# Reading a nanobody interface, substitution by substitution

The target is a response regulator receiver protein from Fischerella thermalis: MKKILLIDDNKDFRSEICQSLIKMNFHVTEAANSFVGLQLAKEHYSNLNLIICDIDMPKLDGYIIFNELRKTFKITQVPFIFLTSSGKYESHKKAIEMGAKYYLIKSLDLYKILHIICTYLITQN

The starting binder is a 113-residue nanobody: QVQLVESGGGLVQPGRSLRLSCAASGYTISGSFVAWYRQAPGKQRELVASIFFDDYTYYADSVKGRFTISRDNGKNTVYLQMNSLKPEDTAVYYCNVAASGYWGQGTQVTVSS

This is the structural model for those sequences.
């Protein structure tokens, strides 16, 4: 069973995505802030299939979390998806340059977000 | 252990129909995200159709309007109804459940005069 860490400080959005993923038989661990998210990611790194991380968090943004994991483990062995409220070209370009697999805009409808997550996990087999 | 078994493929003439089945064992398919993929010789595997936990569906543009994905939870099975088949639909068809990460052996569909 695929294991997902979801890091997002927006309670309503995080809950909606989490509940949908649980209904689809994923194991989901939630983090409401970047500090807890980074700690859980480091602790569970070898057991995670996907980290989904909001970029726009106070203090430690999603880019910092991504880079810290790459540095600590020397490679990105767990796939990592950024989420953002902004669809700006500069943010997308930065994520791709950092080696992120996917970059998702939160304003996409729920089914588009879930479809990308699910098809990503299928194709990574 | 999860097993997915695809069936219902065959050789048919253009314009005809086939119904593919994806039967799951060791896994309850109700609620799951299930997708049909296909792979033609020498080509990359491509998404065909998906069905969500609440029966919301997605179709690739190349099959929209011709193919229908559905689920029968009582039979623990997902179907792909393929109407108006074209030679371009010739491929091995696979189903996959996102949470399980397993691929079956697939079922061959050949559309030829």

The site combines helical target residues, including K23, M24, Y111, H115, C118 and I122, with loop residues such as K2, N25, F26 and N125. Numbering runs sequentially along each chain, without an antibody scheme. All structures and binding effects come from computer prediction, not measurement. Each round alters the template, meaning the best design so far.

## Round 1: Y58N and A99L

Binder Y58, in CDR2, rests on target H115. Binder A99, in CDR3, lies against target N25 and F26 and shares a backbone hydrogen bond with K2.

Applied to this binder, the pair is predicted to be very detrimental to binding. No reliable complex emerges. Leucine may crowd the backbone pairing, but neither substitution is tested alone.

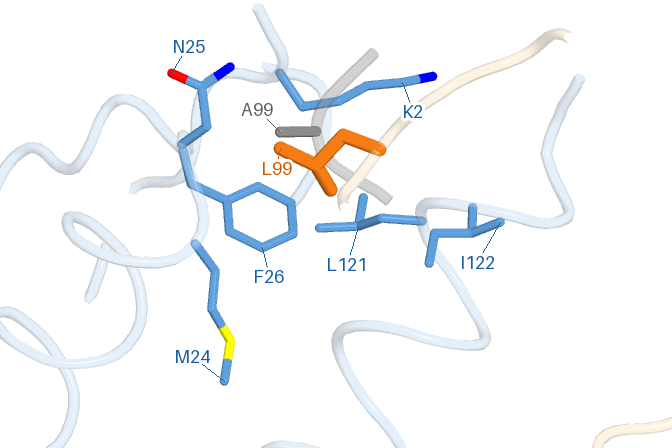
A99L near target K2, N25 and F26, with the old side chain gray, the new one orange and target residues blue. Dashes in these pictures mark polar contacts in a single prediction; the description keeps to bonds found in a majority of the models.

## Round 2: A35V and F53H

Binder A35, in CDR1, grazes target I122, while F53, in CDR2, covers target K23 and M24.

For this variant, binding probably deteriorates sharply, and its placement is uncertain. Polar histidine may suit the methionine and lysine's hydrocarbon stem poorly, or valine may not fit.

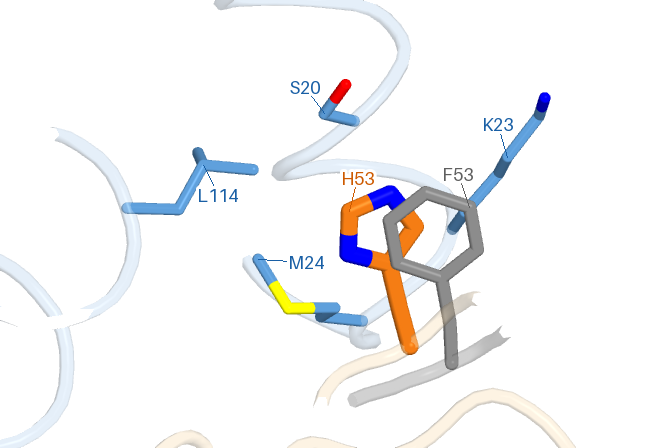
F53H overlaid on the template's pose, near target S20, K23, M24 and L114.

## Round 3: D54L and G101H

Binder D54, in CDR2, both touches and hydrogen-bonds to target Y111. The backbone of G101, in CDR3, bonds to target N125.

The resulting design is expected to bind far more loosely than the template, with no dependable pose. Leucine's side chain cannot accept a hydrogen bond, and histidine may restrict a conformation that glycine allows.

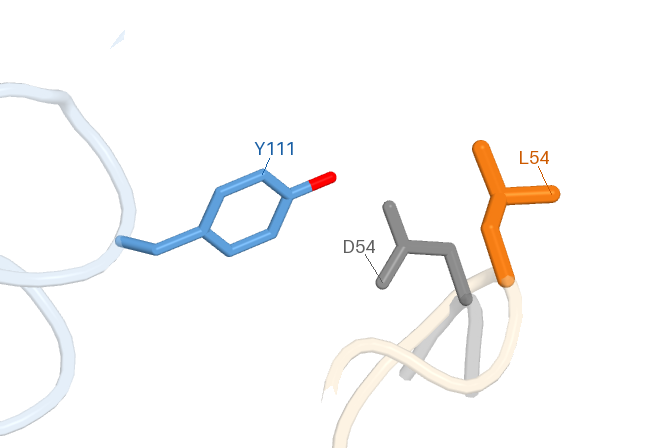
D54L overlaid on the template's pose, beside target Y111.

## Round 4: S30N and G101D

Binder S30, in CDR1, brushes target N25, and G101 supplies the backbone bond to N125.

These substitutions are predicted to harm binding severely, leaving the complex unresolved. A second setback involving position 101 suggests that glycine matters, though its partners could be responsible.

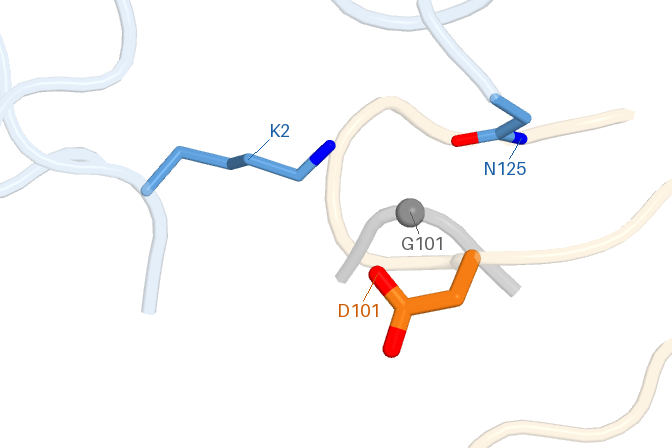
G101D near target K2 and N125.

## Round 5: F33M and A99S

Binder F33, in CDR1, spans target H115, C118, T119 and I122. A99 sits against N25 and F26.

Modelled binding falls steeply, and no convincing arrangement appears. Methionine lacks the ring's broad face, while serine brings a hydroxyl toward nonpolar F26. Either could be costly.

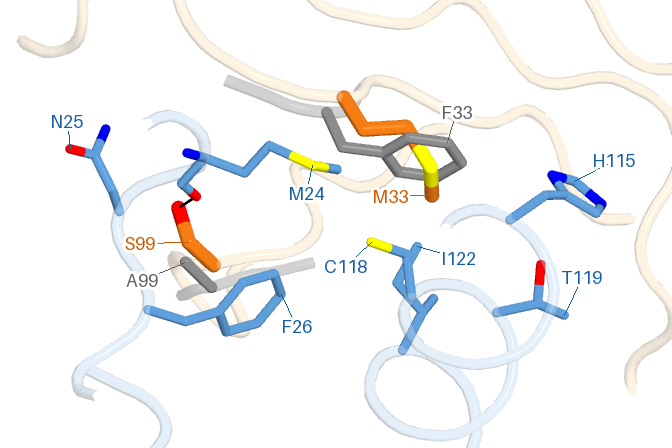
F33M and A99S amid target N25, F26, H115, C118 and I122.

## Round 6: Y56P and A98F

Binder Y56, in CDR2, leans on target Y111. A98, in CDR3, nestles among target F26, C118 and I122.

This design is computed to be a much looser binder, without a trustworthy pose. Phenylalanine may overfill alanine's niche, and proline may distort CDR2.

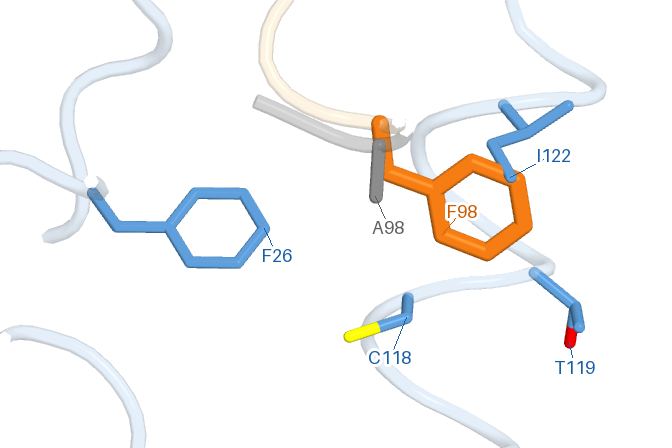
A98F overlaid on the template's pose, among target F26, C118, T119 and I122.

## Round 7: G31S and Y58W

Binder G31, in CDR1, lies at the edge of target K23 and M24, and Y58 contacts H115.

The pair is predicted to be roughly neutral for binding, so the template stays. S31 adds only a glancing contact with target N25, and W58 still meets H115. The larger ring apparently offers little extra.

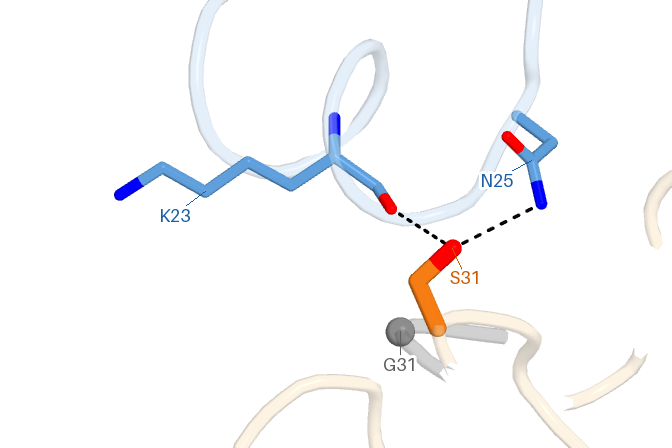
G31S beside target K23 and N25.

## Round 8: F33W and A99W

Binder F33 lies along the target helix bearing H115 and C118, while A99 pairs with target K2.

Binding probably worsens greatly, and the nanobody cannot be placed with confidence. Two tryptophans plausibly demand more room than these closely packed positions offer.

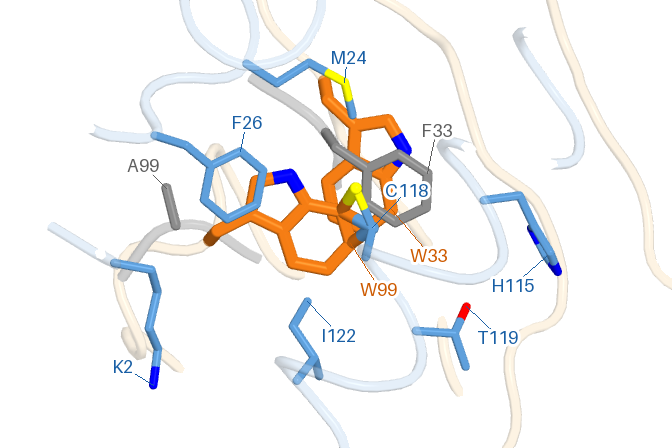
F33W and A99W near target K2, F26, H115, C118 and I122.

## Round 9: F52V and F53S

In CDR2, binder F52 contacts target Y111, L114 and H115, and F53 contacts K23 and M24.

The variant is expected to bind much less tightly. V52 retains only H115, and S53 merely skims Y111. Binder Y56 gains target K112, but D54 loses Y111 and A98 loses I122. The shorter side chains seem unable to fill this largely hydrophobic patch.

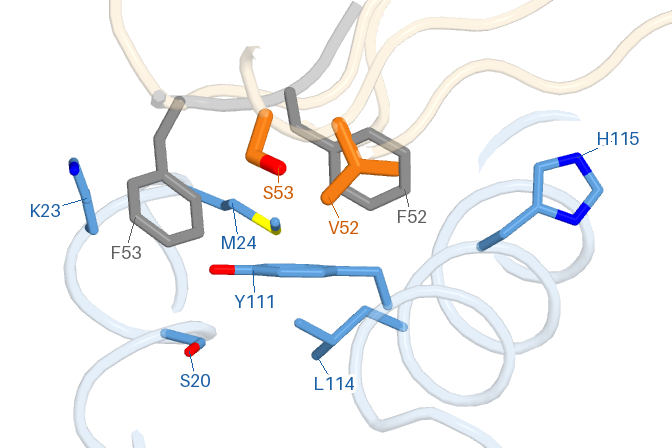
F52V and F53S facing target K23, M24, Y111, L114 and H115.

## Round 10: Y58N and S100K

Binder Y58 rests on target H115, while S100, in CDR3, only just reaches target K2.

Together these are predicted to benefit binding, and both enter the template. N58 keeps the H115 contact, and K100 lightly touches target M1. New backbone hydrogen bonds link binder V97 to N125 and A98 to K2, so CDR3 may be better seated. Because Y58N is tolerated here, A99L becomes the likelier problem in round 1.

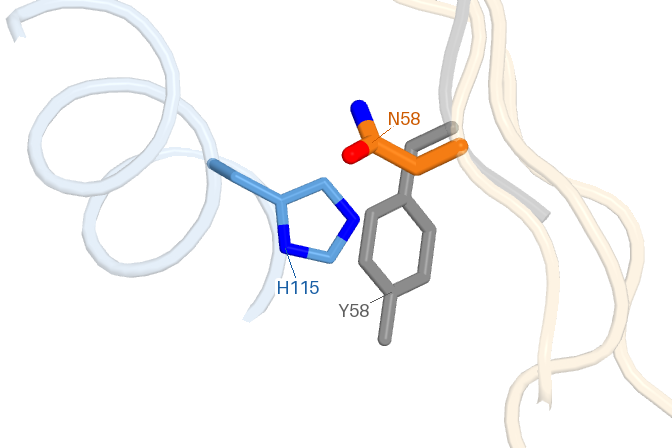
Y58N beside target H115.

## Round 11: G31T and Y56R

Binder G31 skirts target K23, M24 and N25, and Y56 sits against Y111.

Predicted binding drops heavily, with no credible pose. Branched threonine may strain CDR1, or charged arginine may be a poor partner for Y111.

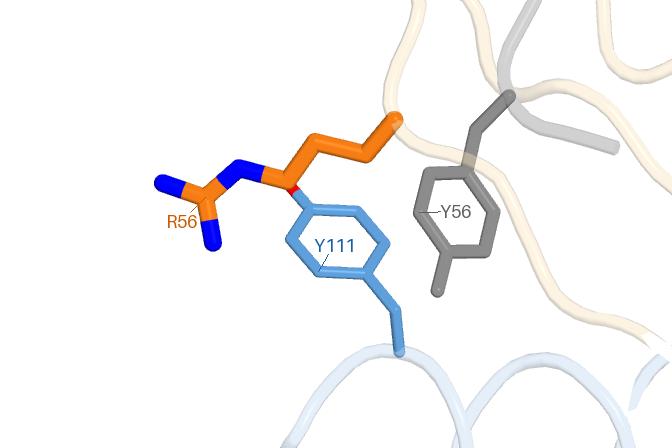
Y56R beside target Y111.

## Round 12: G31N and F53Y

Binder G31 makes only marginal contacts around target N25, while F53 covers K23 and M24.

The result is a tighter predicted binder, and both substitutions carry forward. Y53 preserves the packing, the N31 backbone bonds to target N25, and binder Y27 recovers a hydrogen bond to N25 present at the start. Firmer anchoring of CDR1 could explain the gain, though the two contributions cannot be separated.

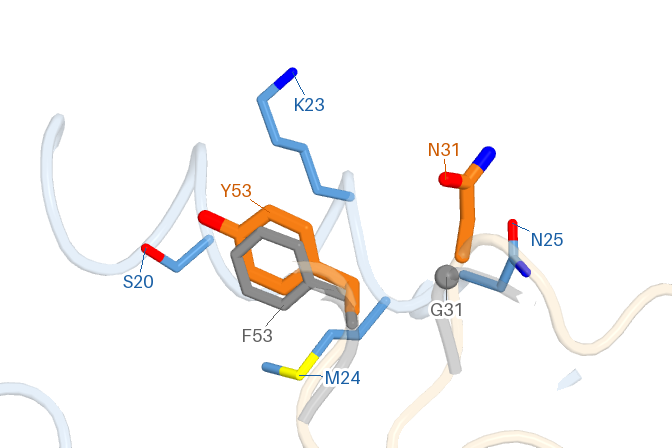
G31N and F53Y near target S20, K23, M24 and N25.

## Round 13: D54F and A99W

Binder D54 hydrogen-bonds to target Y111, and A99 adjoins K2, N25 and F26.

This pair is predicted to be strongly detrimental, yielding no reliable complex. Losing the aspartate's bond or crowding position 99 would each fit earlier rounds.

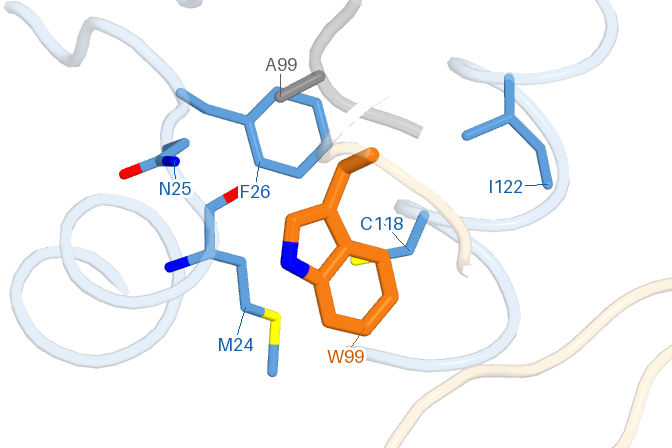
A99W near target M24, N25, F26, C118 and I122.

## Round 14: F52M and Y53L

Binder F52 now touches target M24, Y111, L114 and H115, while Y53 lies over K23 and M24.

Binding probably improves, and this variant becomes the template. M52 keeps all those partners except L114, and L53 adds S20. Binder F33 gains M24, Y27 settles against N25, and S32 bonds to N25. Meanwhile, N31 loses its backbone bond and A98 leaves F26 and I122. Compared with round 9, this suggests that the patch wants sizeable nonpolar side chains, which need not be aromatic.

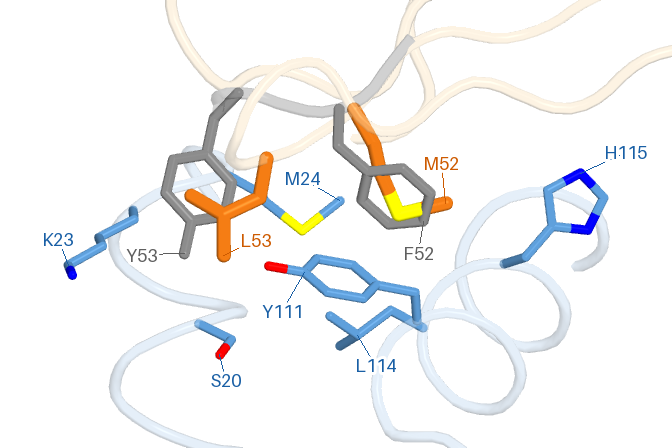
F52M and Y53L against target S20, K23, M24, Y111, L114 and H115.

## Round 15: S30L and Y56L

Binder S30 grazes target K23 and N25, and Y56 contacts Y111.

The design is expected to bind about as tightly as the template, which is retained. L56 still meets Y111, and the L30 backbone bonds to N25. Binder A98 and W103 regain I122, while D54 stops packing against Y111. These shifts may offset one another.

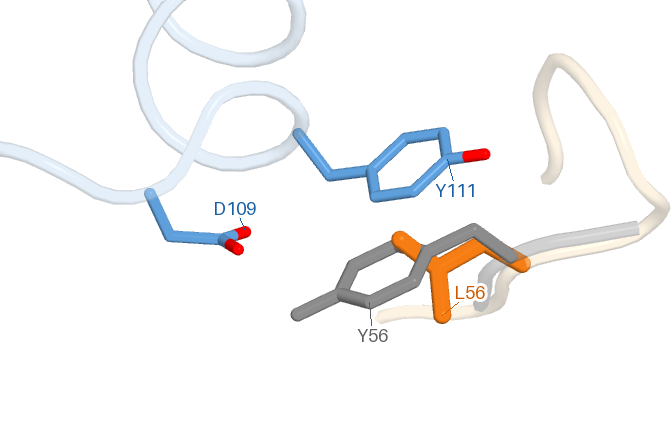
Y56L near target D109 and Y111.

## Round 16: N58Y and K100R

Binder N58 touches target H115, and K100 now lies against M1.

The predicted effect is essentially neutral, and neither substitution is kept. Y58 and R100 retain the same partners. Since restoring tyrosine seems to change little, the gain in round 10 may owe more to a long, basic residue at position 100.

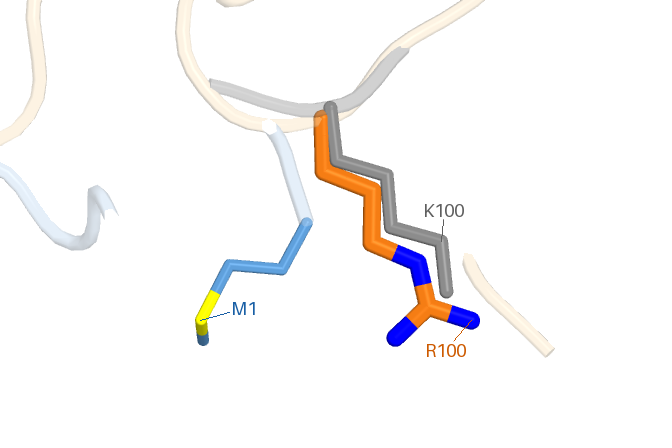
K100R beside target M1.

## What this target wants

The best design comes from round 14 and carries G31N, F52M, F53L, Y58N and S100K. It has a confidently modelled interface and is predicted to bind far better than the start.

Its sequence is: QVQLVESGGGLVQPGRSLRLSCAASGYTISNSFVAWYRQAPGKQRELVASIMLDDYTNYADSVKGRFTISRDNGKNTVYLQMNSLKPEDTAVYYCNVAAKGYWGQGTQVTVSS

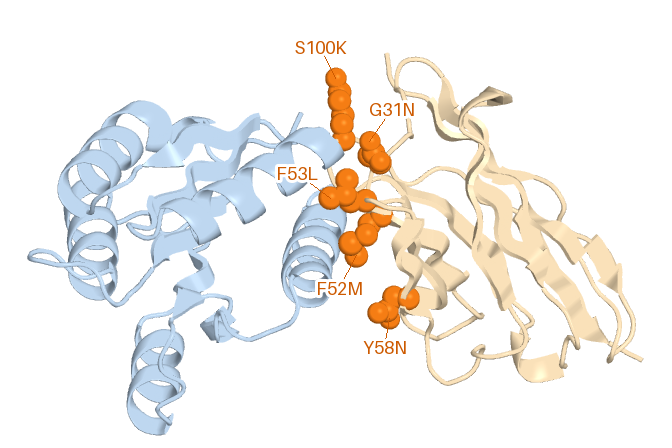
The final complex, with the target pale blue, the binder pale orange and side chains that differ from the start as orange spheres.

The predictions favor a nonpolar center: binder F33 across target H115, C118 and I122, with M52 and L53 around M24. Around it, they favor hydrogen bonds from binder Y27 and S32 to N25, S50 to H115, and D54 to Y111. CDR3 fares best with small A98, A99 and G101, backbone bonds to target K2 and N125, and lysine or arginine at 100. Position 56 accepts tyrosine or leucine, and 58 is permissive.

The predictions argue against shrinking positions 52 and 53 together, adding bulk at 98 or 99, placing proline or arginine at 56, and replacing F33, D54 or G101. Each warning rests on paired substitutions, so the blame on any single residue remains an inference.